Q: What surface does the nanobody cover on its target, an antibiotic biosynthesis monooxygenase from Alphaproteobacteria?
Target sequence: MSGFVIIVDFRLKEGALAAFRPMIDANATASVRDEPGCRRFDVVEPEEEPGRILIYEIYDDAAAFEYHCRTPHFLNFDAQSAPLLNEKKIIRAALVCEGSS
Starting nanobody: EVQLQASGGGLVQAGGSLRLSCAASGSIVFVISMAWYRQSPGKERELVAKSFHGETKYADSVKGRFTISNDAAKNTVDLQMNSLKPEDTAVYYCNALLLRQVGVTTILADVWGQGTQVTVSS

Backbone model:
Amino acid sequence: MSGFVIIVDFRLKEGALAAFRPMIDANATASVRDEPGCRRFDVVEPEEEPGRILIYEIYDDAAAFEYHCRTPHFLNFDAQSAPLLNEKKIIRAALVCEGSS
Amino acid sequence: EVQLQASGGGLVQAGGSLRLSCAASGSIVFVISMAWYRQSPGKERELVAKSFHGETKYADSVKGRFTISNDAAKNTVDLQMNSLKPEDTAVYYCNALLLRQVGVTTILADVWGQGTQVTVSS
Repeated sequence: MSGFVIIVDFRLKEGALAAFRPMIDANATASVRDEPGCRRFDVVEPEEEPGRILIYEIYDDAAAFEYHCRTPHFLNFDAQSAPLLNEKKIIRAALVCEGSS
Repeated sequence: EVQLQASGGGLVQAGGSLRLSCAASGSIVFVISMAWYRQSPGKERELVAKSFHGETKYADSVKGRFTISNDAAKNTVDLQMNSLKPEDTAVYYCNALLLRQVGVTTILADVWGQGTQVTVSS
């Protein structure tokens, strides 16, 4: 109820990071800027794990995530990034606690 | 490829109950929503009940009589239909909005099952 969470784990092909980062960064920026229901879209690079990118996404609800999946920026990212990937793992989760001040 | 398999229809007397079940199978990352629609002869298909990740919506004509429930682990949705009336007679269709993957490509899919007949006699 408090948020519809998506976590994405990308495993990139060797040498693909430099090409991939602008694509995912643009998708992240467009998602927060242009989607009323996208609360957060973080691009995370685990240190000492070359070729791995994690995404932490929060949407208002399932309908907001459906909207995201139909946006041009997502569809373009998904199509353009596919040749750069070895694996893409998508996890749906509930936001059960948000640490706040 | 994703398929929806529906079951549980049949003939029942007015005032009786039926339980419809629908299971999604195939290459599914996760299901976003599952729903039941129905279509009577000469009418357009109408929403009966929809389950969205912890929320539900019902047509006014079935509120209090029908209950939708889903099992996200099994990708199933059930419709418990109580206090059935002759006007509930229709073909019932399950529907799922879901995310699937072909390799690393993500596909939003709107999938429909084959209908199951529900007939309520007076």

A: It covers a patch where helices lie beside strands, mixing hydrophobic and charged side chains. In CDR1, Phe30 packs against the target's Ile6, Phe65 and Arg92. CDR2 sits by the target's Phe4 and Arg92, while CDR3 stretches from its Glu66 past Phe74 and Asp78 to Lys88. Numbering runs sequentially along each chain and follows no antibody scheme. All structures and binding effects here are predicted by computation, not measured.

Q: Each mutant is compared with the template, the best design so far. What does Leu97 to Pro do in the nanobody's CDR3?

A: It is strongly disfavored by the calculation. Leu97 rests against the target's Glu66, whereas the mutant has no reliable pose. Proline restricts the backbone and removes its amide hydrogen, which may distort the base of the loop.

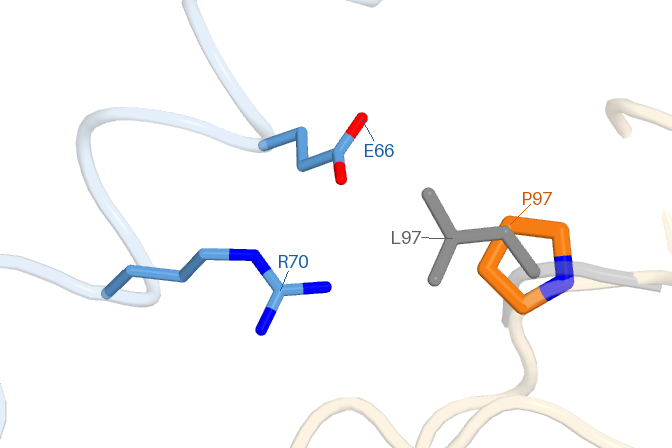
Leu97 to Pro, overlaid on the template's pose near target Glu66 and Arg70, with the old side chain gray, the new one orange and target residues blue. Dashes in these pictures mark polar contacts in a single prediction; the text follows the consensus of the predictions, so the two can differ.

Q: And Thr105 to Val, further along CDR3?

A: The calculation strongly disfavors it. Thr105 only grazes the target's Asp78 and Ala82, yet with valine the nanobody cannot be placed with confidence. Swapping a hydroxyl for a methyl keeps the size, and such slight contacts do not explain the result.

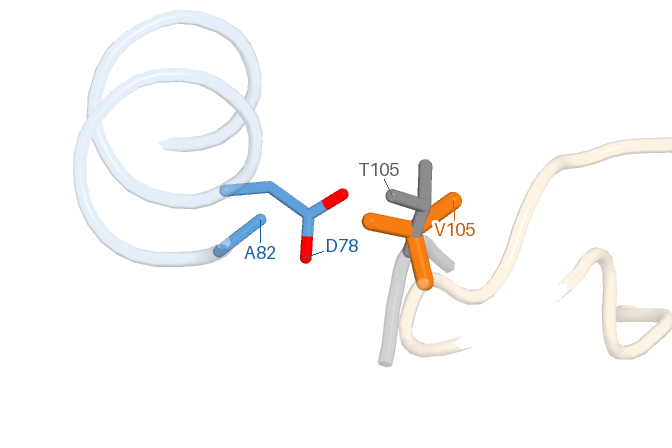
Thr105 to Val, overlaid on the template's pose beside target Asp78 and Ala82.

Q: What about Phe30 to Tyr in CDR1?

A: This mutant is heavily disfavored. Phe30 nestles among the target's Ile6, Phe65 and Arg92, and tyrosine yields no trustworthy pose. The added hydroxyl probably lacks room or a partner in this largely hydrophobic spot.

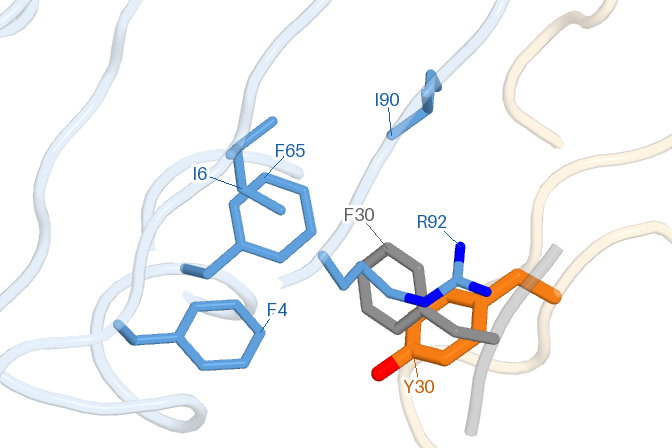
Phe30 to Tyr among target Phe4, Ile6, Phe65, Ile90 and Arg92.

Q: How does His53 to Asp fare in CDR2?

A: The calculation favors it, and it becomes the template. His53 lies against the target's Phe4 and Arg92. Asp53 instead forms a salt bridge with Arg92, packs against Ala62 and hydrogen-bonds to that alanine's backbone. Pairing opposite charges plausibly outweighs the loss of a hydrogen bond between the nanobody's Val31 backbone and Arg92.

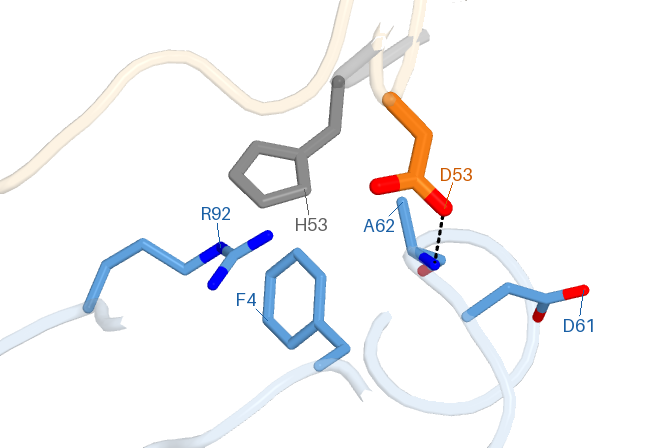
His53 to Asp near target Phe4, Asp61, Ala62 and Arg92.

Q: With Asp53 in place, what does Thr105 to Leu do?

A: The calculation is indifferent, so the template stays. Leucine packs against the target's Asp78 and Ala82, which threonine merely brushes, and the nanobody's Val31 regains its backbone bond to Arg92. The extra contact brings no clear predicted gain.

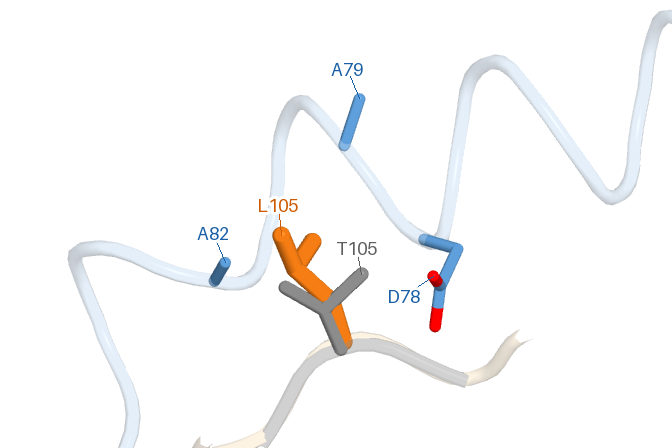
Thr105 to Leu beside target Asp78, Ala79 and Ala82.

Q: Suppose Leu97 to Phe and Thr106 to Val come together in CDR3?

A: The pair is favored, and both changes enter the template. Phe97 keeps leucine's contact with the target's Glu66 and extends along the helix to Cys69 and Arg70. Thr106 touches the target's Phe74 and hydrogen-bonds to Asp78 and Lys88, whereas Val106 packs against Lys88 and Ile90.

The pose also shifts. The target's Glu66 gains packing from the nanobody's Ile32, a hydrogen bond from Ser33 and a salt bridge from Lys50. Meanwhile, the nanobody's Val29, Asp53 and Leu99 lose their packing against Ile90, Ala62 and Phe65, respectively. Better engagement of Glu66 may drive the gain, but this mutant cannot divide the credit between its changes.

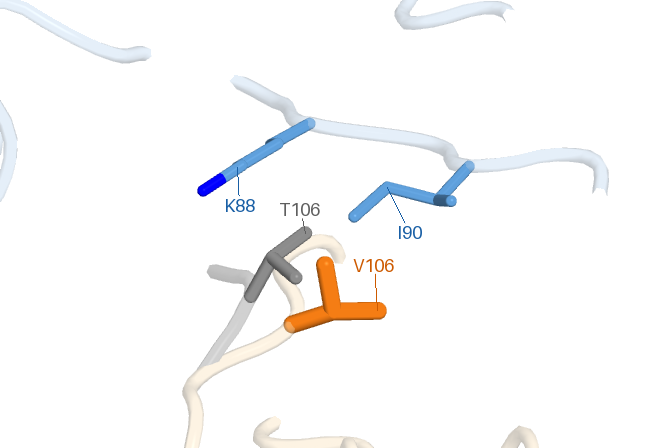
Thr106 to Val near target Lys88 and Ile90, with the old nanobody overlaid on the new pose.

Q: What comes of Val104 to Asn, also in CDR3?

A: Asparagine is favored by the calculation and is carried forward. Both residues pack against the target's Glu87 and form a backbone-to-backbone hydrogen bond with Lys88, so the contacts offer no explanation. A polar amide may simply suit these charged surroundings better.

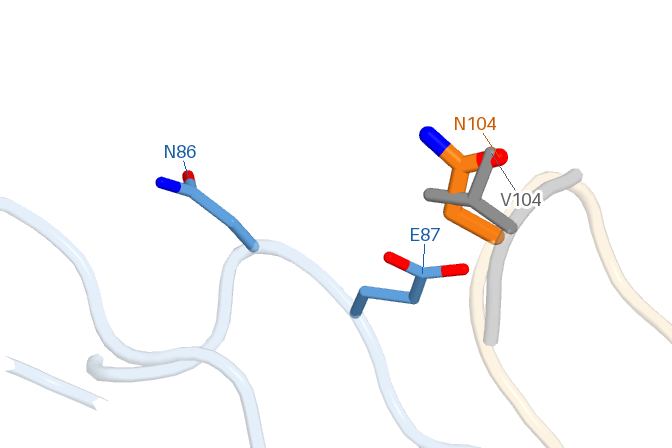
Val104 to Asn beside target Asn86 and Glu87.

Q: How is Phe97 to Tyr received?

A: It is sharply disfavored. Phe97 lies across the target's Glu66, Cys69 and Arg70, but the mutant finds no dependable placement. The site may have no good way to accommodate a hydroxyl at the ring's tip.

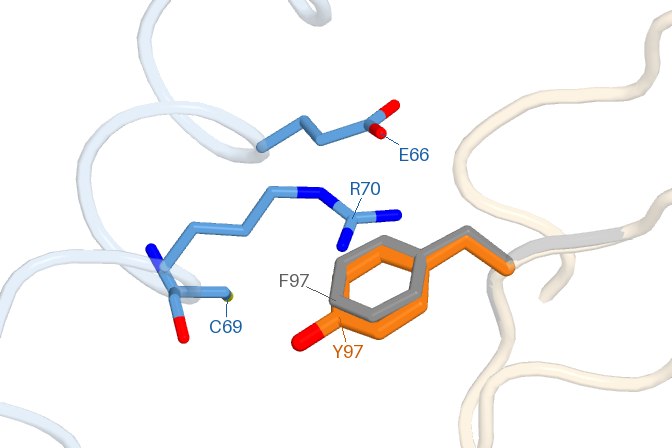
Phe97 to Tyr, overlaid on the template's pose by target Glu66, Cys69 and Arg70.

Q: And Leu99 to Met in the same loop?

A: It is neither favored nor disfavored, and is not kept. Leu99 touches the target's Ile90, and the longer, flexible methionine reaches Phe65 as well. Either hydrophobic side chain appears adequate.

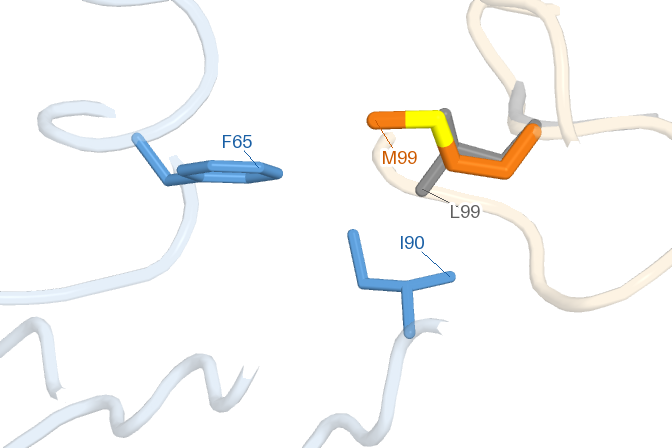
Leu99 to Met near target Phe65 and Ile90.

Q: What does Thr105 to Leu do on the present template?

A: The result is neutral, and threonine stays. In this pose Thr105 just skims the target's Lys88, while leucine packs against Leu85 and Glu87. The nanobody's Val106 also gains a backbone-to-backbone bond with Lys88. Added contacts evidently need not strengthen predicted binding.

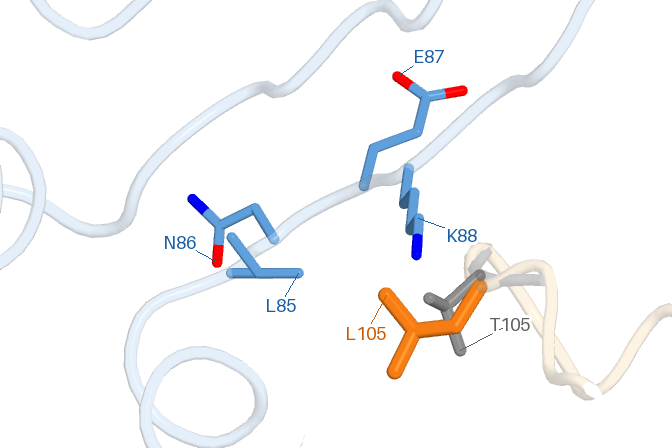
Thr105 to Leu beside target Leu85, Asn86, Glu87 and Lys88.

Q: What about Leu108 to Pro, later in CDR3?

A: The calculation has no real preference, so leucine remains. Both residues pack against the target's Cys69 and Phe74. In the mutant, the nanobody's Leu99 also meets Phe65, and the Val106 backbone bonds to Lys88. This part of the loop seems to accept proline, whose ring still supplies a nonpolar surface.

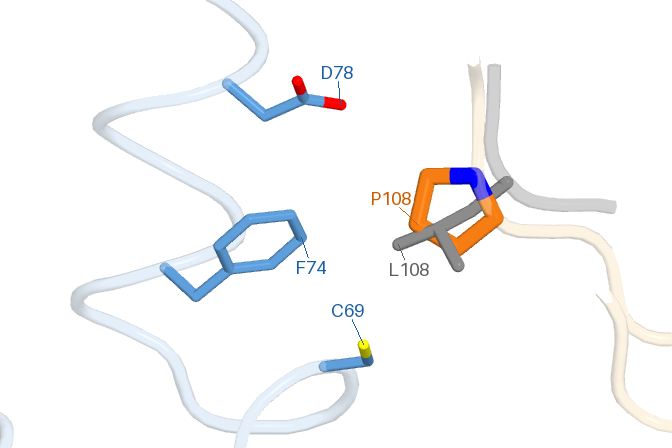
Leu108 to Pro near target Cys69, Phe74 and Asp78.

Q: How does Phe97 to His compare?

A: The calculation weighs heavily against it. Phenylalanine's packing on the target's Glu66, Cys69 and Arg70 gives way to an uncertain pose. Histidine is smaller and more polar, so being aromatic is apparently not enough.

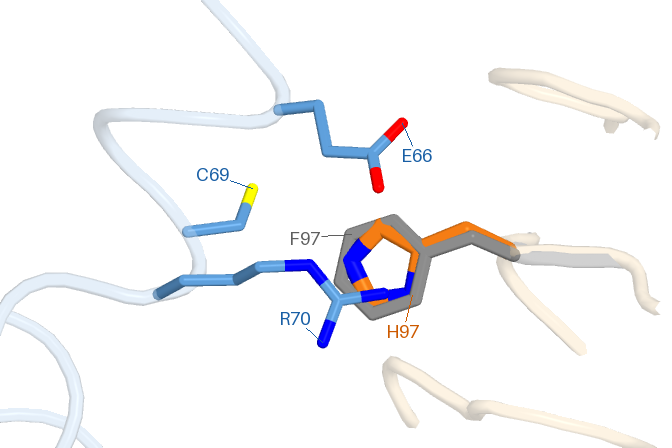
Phe97 to His, overlaid on the template's pose by target Glu66, Cys69 and Arg70.

Q: And Phe97 to Leu, restoring the starting residue?

A: That is strongly disfavored. Leucine keeps contact with the target's Glu66 and Arg70 but misses Cys69, and the nanobody's Phe30 loses Ile6. This isolates the value of Phe97 in the current template and, with tyrosine and histidine, suggests a need for a broad, nonpolar ring.

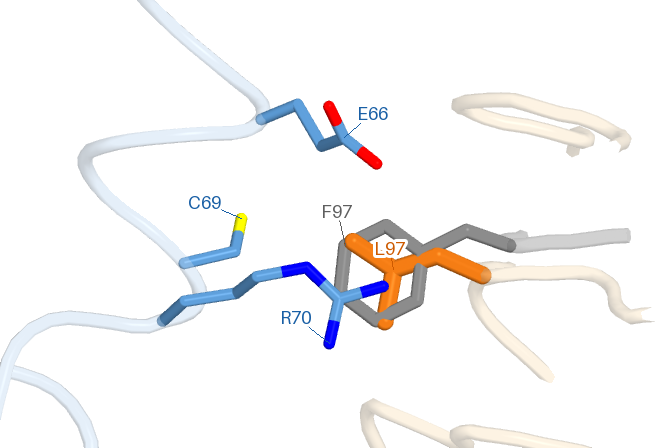
Phe97 to Leu against target Glu66, Cys69 and Arg70.

Q: What happens when Phe52 to Tyr in CDR2 accompanies Thr105 to Leu?

A: The combination is disfavored by a wide margin. Phe52 covers the target's Ala62, Ala63 and Glu66, but Tyr52 retains only Ala63. Leu105 trades threonine's faint touch on Lys88 for packing on Leu85 and Glu87, and the nanobody's Phe30 loses Ile90. Since Leu105 alone is neutral, the cost probably comes from how tyrosine sits in this particular combination.

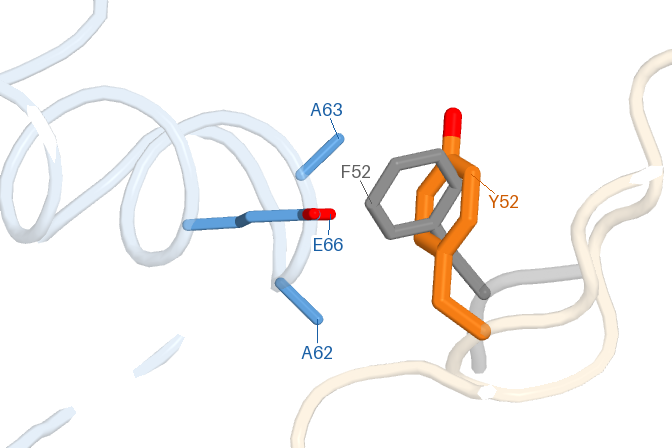
Phe52 to Tyr near target Ala62, Ala63 and Glu66.

Q: What is the effect of Ser33 to Gly in CDR1?

A: Glycine is strongly disfavored by the calculation. Ser33 hydrogen-bonds to the target's Glu66, while glycine makes no lasting contact, and the nanobody's Phe30 slips off Ile90. The missing hydroxyl is a likely cause, though a more flexible backbone could contribute.

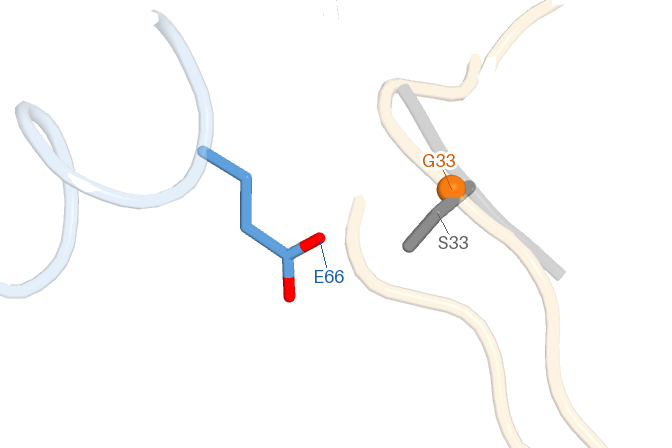
Ser33 to Gly beside target Glu66.

Q: And Val31 to Ile in CDR1, together with Phe52 to Tyr?

A: This pair comes out about level with the template and is not adopted. Ile31 keeps valine's backbone hydrogen bond to the target's Arg92. Tyr52 here preserves phenylalanine's packing on Ala62, Ala63 and Glu66 and adds a hydrogen bond to Glu66. Tyrosine thus seems tolerable when that packing survives, although neither change is seen alone.

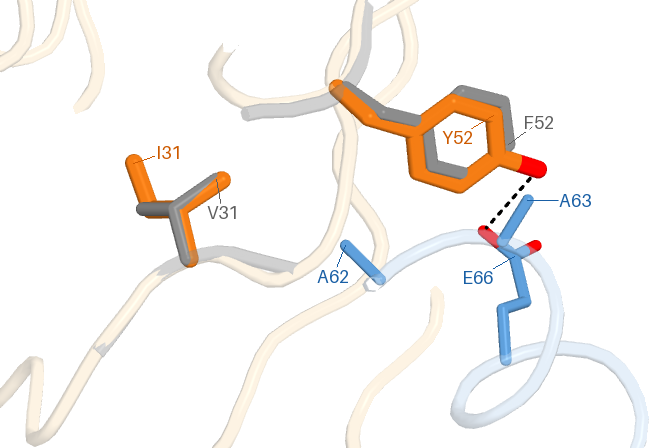
Phe52 to Tyr and Val31 to Ile, shown with target Ala62, Ala63 and Glu66.

Q: What does combining Leu99 to Met with Thr105 to Leu give?

A: The calculation leans neither way, leaving the template unchanged. Met99 adds the target's Phe65 to leucine's contact with Ile90, and Leu105 packs on Leu85 and Glu87 instead of grazing Lys88. The nanobody's Val106 gains a backbone bond with Lys88, but Leu108 loses Phe74. The changes are as neutral together as apart.

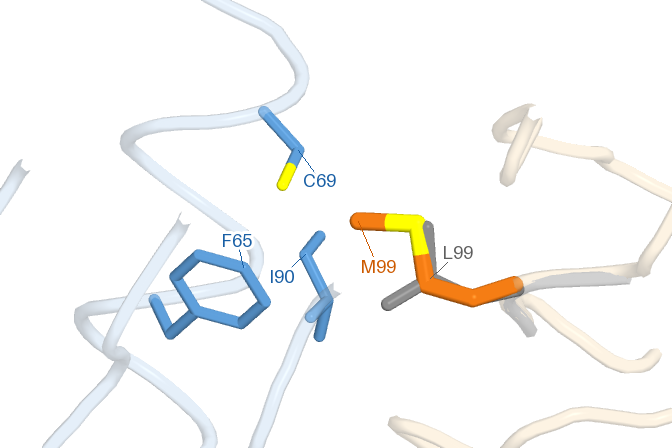
Leu99 to Met near target Phe65, Cys69 and Ile90.

Q: Which design comes out best overall?

A: It carries His53 to Asp, Leu97 to Phe, Val104 to Asn and Thr106 to Val. The calculation strongly favors it over the starting nanobody and models its interface confidently, though real binding remains unknown.
Final nanobody: EVQLQASGGGLVQAGGSLRLSCAASGSIVFVISMAWYRQSPGKERELVAKSFDGETKYADSVKGRFTISNDAAKNTVDLQMNSLKPEDTAVYYCNAFLLRQVGNTVILADVWGQGTQVTVSS

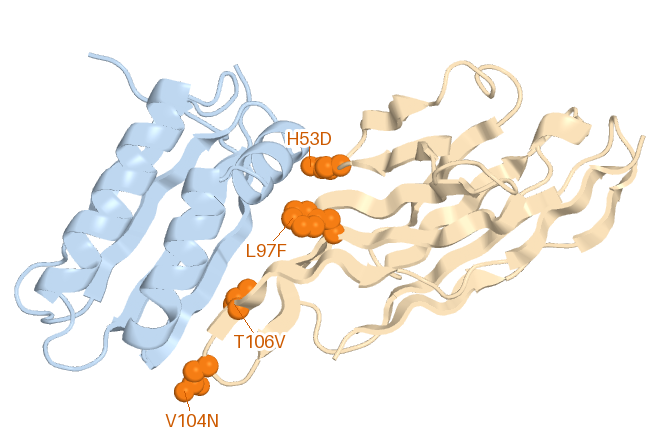
The whole final complex, with the target pale blue, the nanobody pale orange and side chains that differ from the start as orange spheres.

Q: So what does this target want from a binder?

A: The predictions favor a binder that surrounds the target's Glu66. The nanobody's Ser33 supplies a hydrogen bond and Lys50 a salt bridge, while Ile32, Phe52 and Phe97 pack around it. Phe97 continues along the helix to Cys69 and Arg70, and the nanobody's Asp110 pairs with that arginine.

The models also favor nonpolar cover for the target's Ile6, Phe65 and Ile90, provided by Phe30, with Leu99 and Val106 joining at Ile90. Backbone hydrogen bonds run from the nanobody's Val31 to Arg92 and from Asn104 to Lys88, with asparagine preferred over valine at 104. Aspartate is favored at 53 in the earlier pose, though its salt bridge is not among the final contacts. The nanobody's Glu55 lies near the target's Asp61, a possible repulsion that no mutant probes.

There is latitude at binder positions 99 and 108, and leucine is tolerated at 105, all without predicted gain. The predictions argue against tyrosine at 30, glycine at 33, valine at 105 in the starting design, and tyrosine at 52 when paired with Leu105. At 97 they favor phenylalanine, with proline disfavored in the starting design and tyrosine, histidine and leucine disfavored in the final one.